Side-chain changes in a minibinder against a phage RecA-dependent nuclease

The starting design is an 89-residue minibinder that rests its first and fourth helices against a phage RecA-dependent nuclease from Burkholderiales, possibly represented here by a single domain. All structures and binding outcomes are computational predictions, not measurements.

Target sequence: MTRAESAYLGKVARLGCACCQLLGVGEEDTPVEIHHIREGQGMAQRAPHWLAVPLCVPCHRGDRGVHGDRSILRQLKCTELELLSWVISRTQS

Starting design: QFEKTMEKLFNAFKKFYKEFEDEFEKVLEKFKNVSSPDDIKDAKKAAEDLADKVGDYYKDKDKGEDFKGIFGAVANVFVAKLEKKLAAQ

Computed backbone of the complex, before any changes:
Amino acid sequence: MTRAESAYLGKVARLGCACCQLLGVGEEDTPVEIHHIREGQGMAQRAPHWLAVPLCVPCHRGDRGVHGDRSILRQLKCTELELLSWVISRTQS
Amino acid sequence: QFEKTMEKLFNAFKKFYKEFEDEFEKVLEKFKNVSSPDDIKDAKKAAEDLADKVGDYYKDKDKGEDFKGIFGAVANVFVAKLEKKLAAQ
């Protein structure tokens, strides 16, 4: 992991949970895990650190999370890539 | 659908890289109009050229380096998804 990638992940981690904030209940600087987007990635490939989305434990690994049944994404009516557009909007000012 | 997703991502980039708004729109249109493997190669090349142009414009700032990383990675996802879509036809 390069210095640029590490610095970027630091910025992403401070954003707070993307899903909670899109639902209107989240805040910045809340605890998150970094989810690397799987769309467009092969089975053996690891997504680049640039494709990082910050998610709280429930939205990341919980029963409804992206690693669970993914109903959080259906509730938001968005894809993992569309979560990335939210990240871009908040990190590229 | 995937076209809407591409639009959302490009709109996010256009918002923060306004000097290149027209260039982003041209690259987005190339991705939206893919109908063959040659179209994918053309869109990929256009995205790589834009990554360099915008990245170099801001090279004295973290903004340029972040952009090249993020936009390059996003473009690679678009290429991979469009390749898969064409192979399924």

On binder helix 1, T5, K8, L9, A12, F13 and F16 follow the target from L81 to S93. On helix 4, I70, A73 and V77 cover a hydrophobic surface that includes target Y8, W50 and L51. Binder K8, D66 and K81 form salt bridges with target E82, K11 and E39, respectively. Each candidate is compared with the parent sequence, the best design up to that point.

Candidate 1, the F13M and G69I variant, shows greatly reduced predicted binding. Binder M13 still meets target I88, and I69 rests on target W50, which glycine only grazes, but binder A12 and E65 lose their contacts with target I88 and A4. The loss cannot be assigned to either change alone.

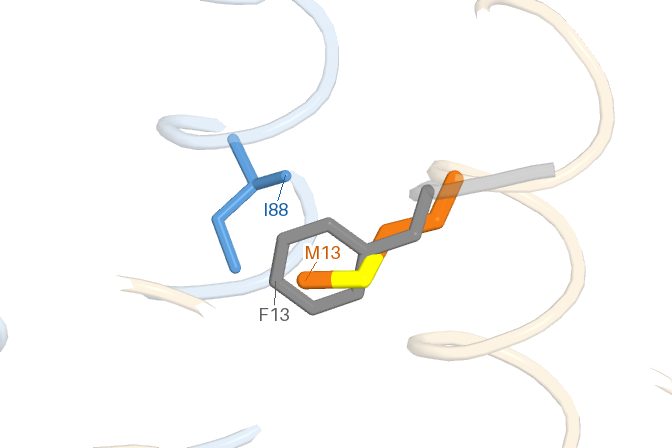
F13M beside target I88, with the old side chain in gray, the new one in orange and the target in blue. Dashes in these pictures mark polar contacts in a single prediction; some don't hold up in repeat predictions, and the text doesn't count them.

In candidate 2, predicted binding with I70F worsens. The ring keeps the isoleucine's contacts with target Y8, W50 and I88 and also reaches L84 and Q92. The added contact brings no benefit, perhaps because isoleucine already fills this space well.

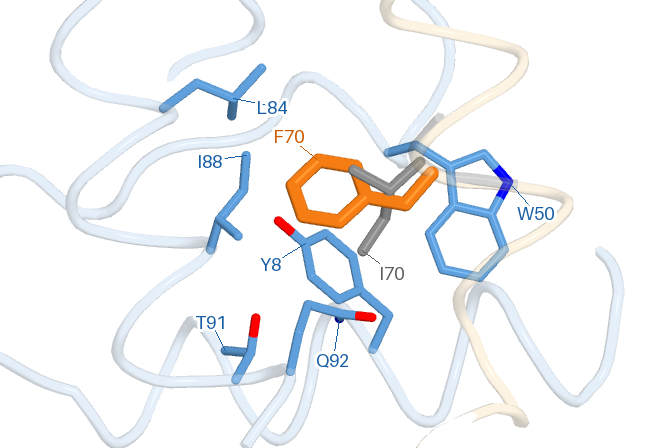
I70F among target Y8, W50, L84, I88, T91 and Q92.

Candidate 3, G69E, looks like an improvement in the model. Glutamate lies against target W50, and binder D66 also gains contact with that ring, while binder E65 leaves target A4. Its methylene groups may cover the indole while its charge stays solvated, and replacing glycine may steady the helix. G69E enters the parent sequence.

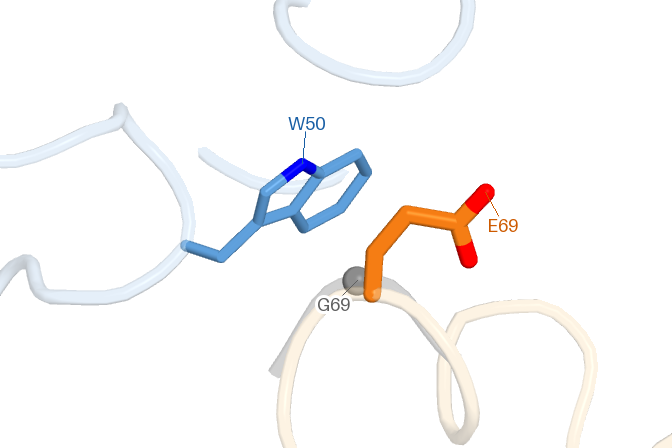
G69E beside target W50.

Candidate 4, the A80Y variant, shows essentially unchanged predicted binding. Tyrosine extends the alanine's contact with target G40 to Q41 and G42. This loop seems to accommodate a ring without rewarding it, and the parent sequence keeps A80.

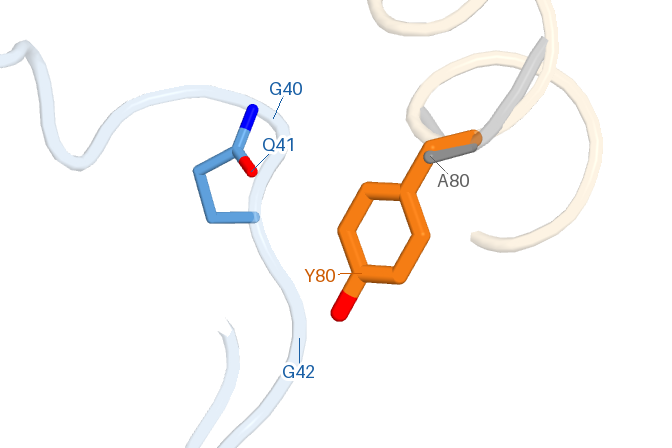
A80Y along target G40, Q41 and G42.

Computed binding with A80V, candidate 5, worsens. Valine touches target G40 just as alanine does, so the contacts do not explain the result. Since the larger tyrosine is tolerated, the poor helix propensity of a β-branched residue is a likelier cause than size.

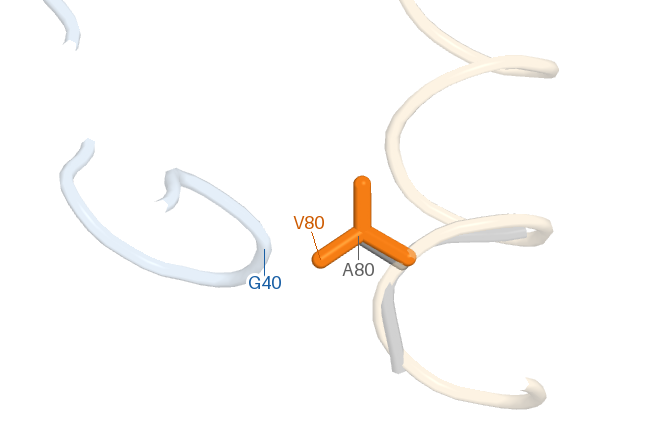
A80V beside target G40.

Candidate 6, G64Q with E69Y, is predicted to be a step backward. Binder loop position 64 makes no lasting target contact with either residue, and Y69 lies on target W50 as glutamate does. Touching W50 may not be sufficient in itself, although the loss of a flexible loop glycine could also be responsible.

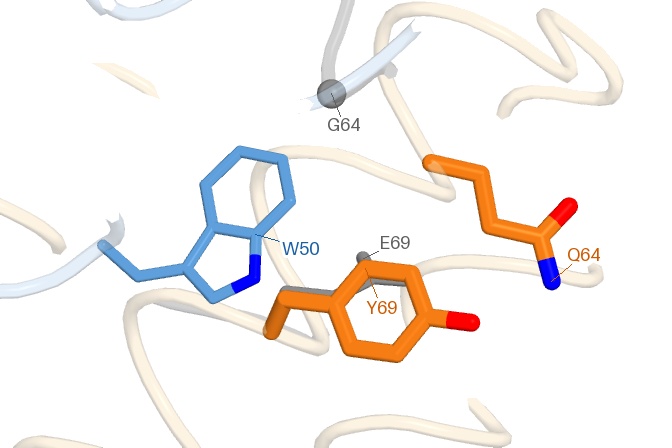
E69Y and G64Q, with target W50.

Candidate 7, the L9F variant, shows reduced binding in the model. Phenylalanine retains target L81, L84 and S85 and reaches I88, which binder A12 then ceases to touch. The larger side chain may prop helix 1 away from the target.

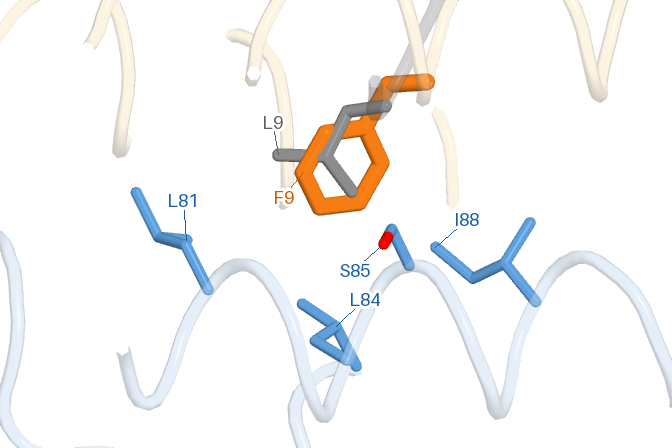
L9F among target L81, L84, S85 and I88.

With A73R in candidate 8, binding is expected to weaken. Alanine touches only target L51, whereas arginine also reaches P48 and W50. Placing a long, charged side chain on this nonpolar patch probably costs more than the added contact returns.

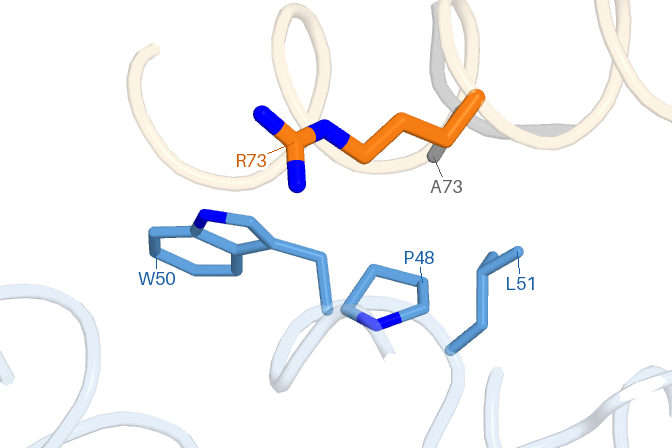
A73R beside target P48, W50 and L51.

Candidate 9, K81H, looks like a large setback in the prediction. The binder lysine's salt bridge to target E39 disappears, and histidine finds no stable partner. Being shorter and mostly neutral, histidine is presumably unable to replace an important charge pair.

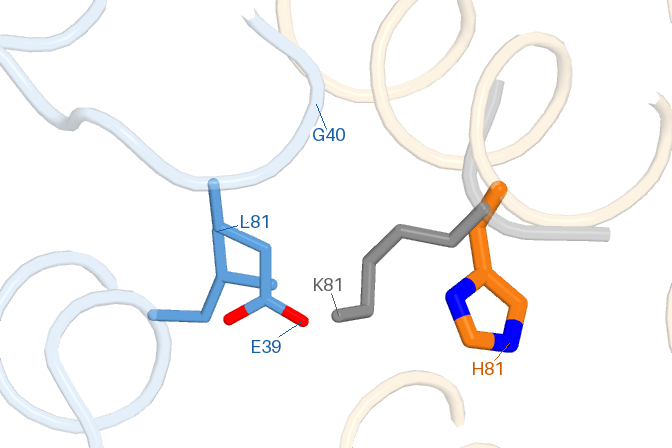
K81H with target E39, G40 and L81.

Candidate 10, the F13I variant, shows lower computed binding. Both side chains meet target I88, so the contacts offer no clear explanation. The aromatic ring may fill this space, or support the binder's own core, better than an aliphatic chain, which would also fit the result with F13M in candidate 1.

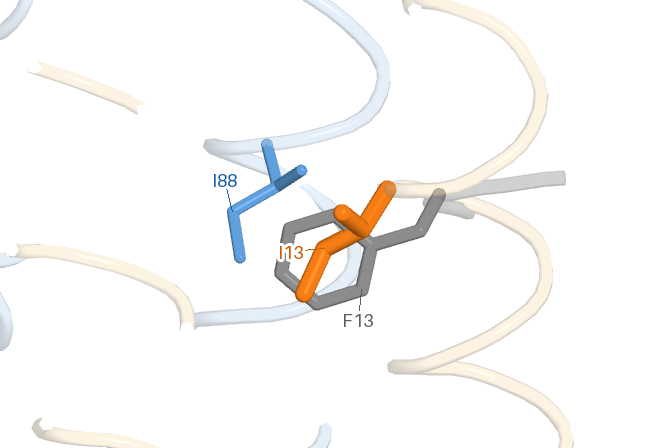
F13I beside target I88.

Predicted binding with T5L, candidate 11, declines. Leucine keeps the contact with target L81 and additionally presses against E82. It removes a hydroxyl and sets nonpolar bulk beside a carboxylate, a plausible mismatch.

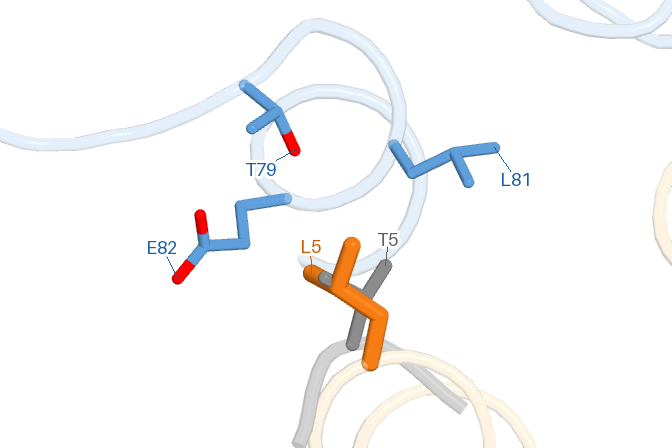
T5L near target T79, L81 and E82.

Candidate 12, L9Y, is modelled as a large step backward. Tyrosine keeps the leucine's contacts, reaches target I88 and hydrogen-bonds to the backbone of target L81 and S85. However, binder K8 and A12 no longer pack against target E82 and I88. As with L9F, the ring appears to displace its neighbors, and burying a hydroxyl may add to the cost.

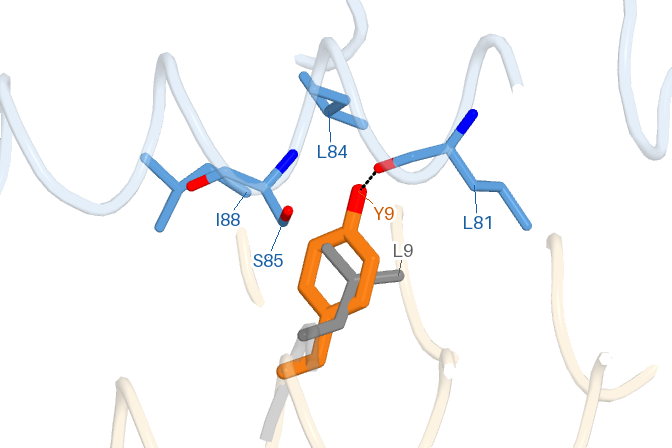
L9Y among target L81, L84, S85 and I88.

Candidate 13, the T5Y variant, shows sharply reduced predicted binding. Where threonine rests on target L81, tyrosine spreads across T79, L81 and E82. Together with T5L, this suggests that the penalty at binder position 5 grows with side-chain size.

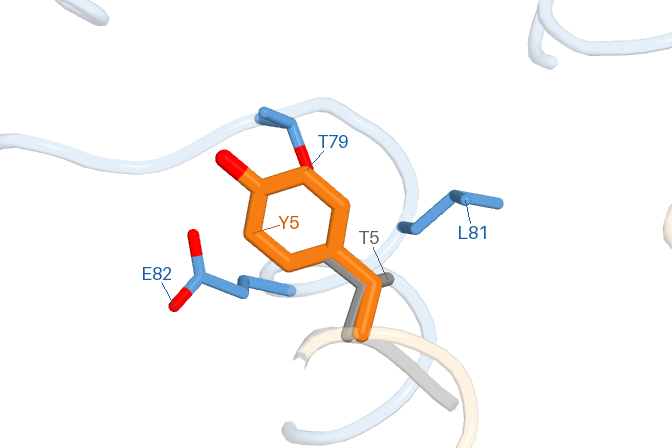
T5Y near target T79, L81 and E82.

In candidate 14, computed binding with A12V and F16M holds. Binder V12 adds target S89 to its contact with I88, while M16 keeps target S89 and Q92 and trades S93 for I88. Binder I70 gains target Q92, but binder Y17 loses its hydrogen bond to that residue and L9 parts from target L84. Gains and losses may cancel, and neither change is kept.

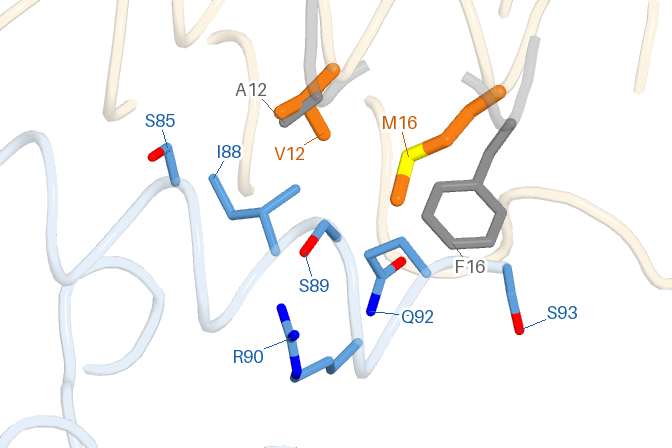
F16M and A12V along target S85, I88, S89, Q92 and S93.

Candidate 15, K8D with A73Y, looks far worse in the prediction. The variant cannot be placed reliably on the target, so its contacts are unknown. Aspartate could repel target E82, the lysine's former partner, and tyrosine could crowd the site where alanine meets target L51, but the two effects are not separated.

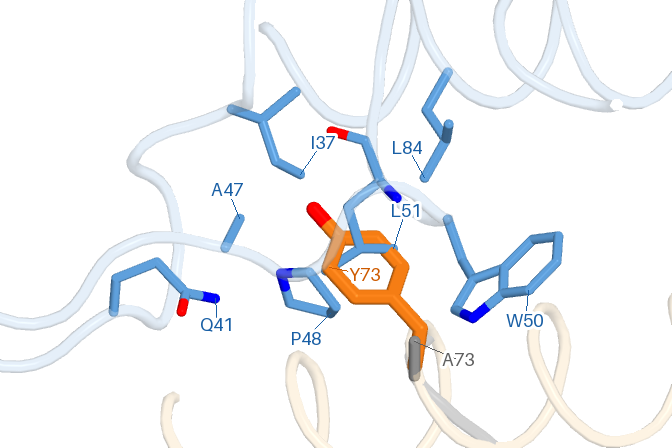
A73Y laid onto the parent sequence's pose, near target P48, W50, L51 and L84.

Candidate 16, the T5Y and A80T variant, shows much weaker predicted binding. Binder Y5 again spans target T79, L81 and E82, T80 keeps the contact with target G40, and binder V77 loses target L81. T5Y alone produces a large loss, so little can be concluded about A80T.

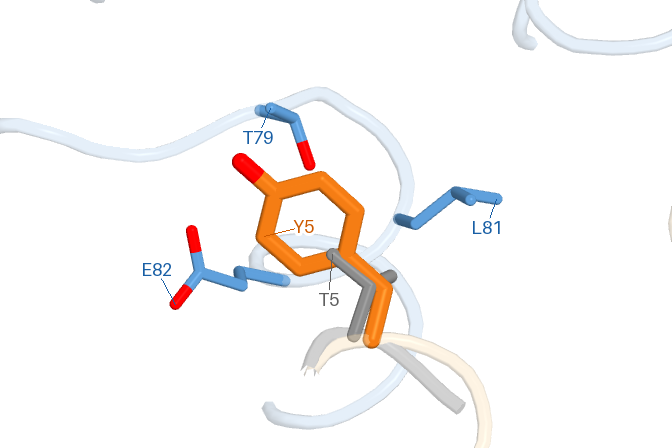
T5Y in the double variant, with target T79, L81 and E82.

Predicted binding with T5S and F16N, candidate 17, improves. Serine stays against target L81 and hydrogen-bonds to T79 and E82. Asparagine gives up target S89, keeps Q92 and S93, and hydrogen-bonds to the S93 backbone. Binder F2 also gains contact with target L81, and binder E65 forms a salt bridge with target K11. Smaller polar side chains may suit both ends of the helix 1 contact, although neither change is tested alone. Both are carried forward.

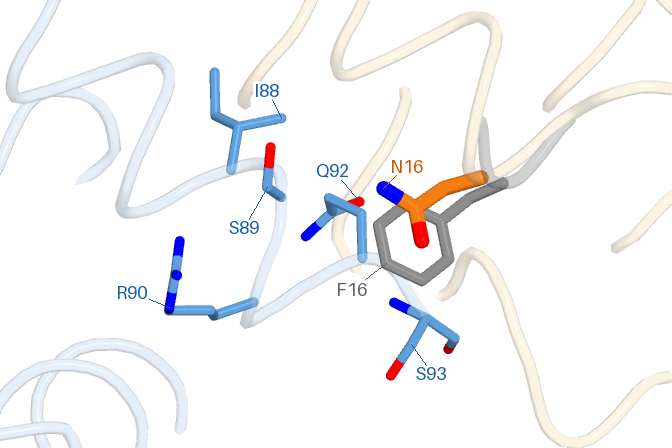
F16N near target I88, S89, R90, Q92 and S93.

The best design is candidate 17, which carries T5S, F16N and G69E. It is predicted to bind far better than the starting design, and its interface is modelled with confidence.

Final design: QFEKSMEKLFNAFKKNYKEFEDEFEKVLEKFKNVSSPDDIKDAKKAAEDLADKVGDYYKDKDKGEDFKEIFGAVANVFVAKLEKKLAAQ

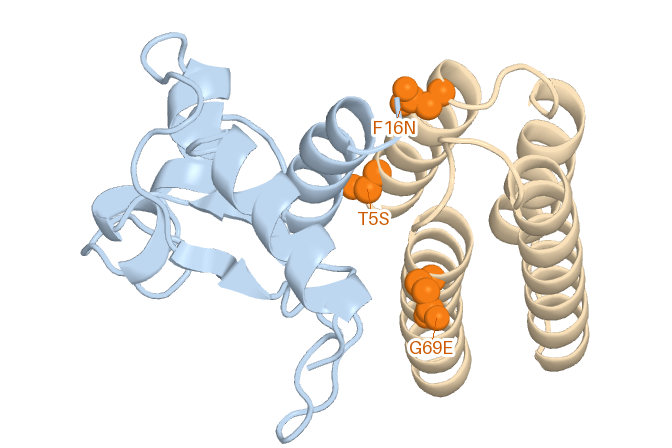
The final complex, with the target in pale blue, the binder in pale orange and the side chains that differ from the start as orange spheres.

Against this target, the predictions favor a closely fitted hydrophobic center: binder L9 on target L81, L84 and S85, F13 on target I88, I70 among target Y8, W50 and I88, a small A73 on target L51, and V77 on target L81. Around it they favor complementary charges, most clearly binder K81 with target E39. Binder K8 also pairs with target E82, and binder E65 and D66 with target K11, though these pairs are not tested individually. Glutamate is preferred at binder position 69, over target W50, and the small hydrogen-bonding residues S5 and N16 are favored as a pair.

In the binder, the predictions argue against aromatic rings at positions 9 and 70, bulk at 5, arginine at 73, valine at 80, and loss of the ring at 13 or the lysine at 81. Larger side chains often touch more of this target without improving predicted binding, so fit and matching polarity appear to be better guides than added contact.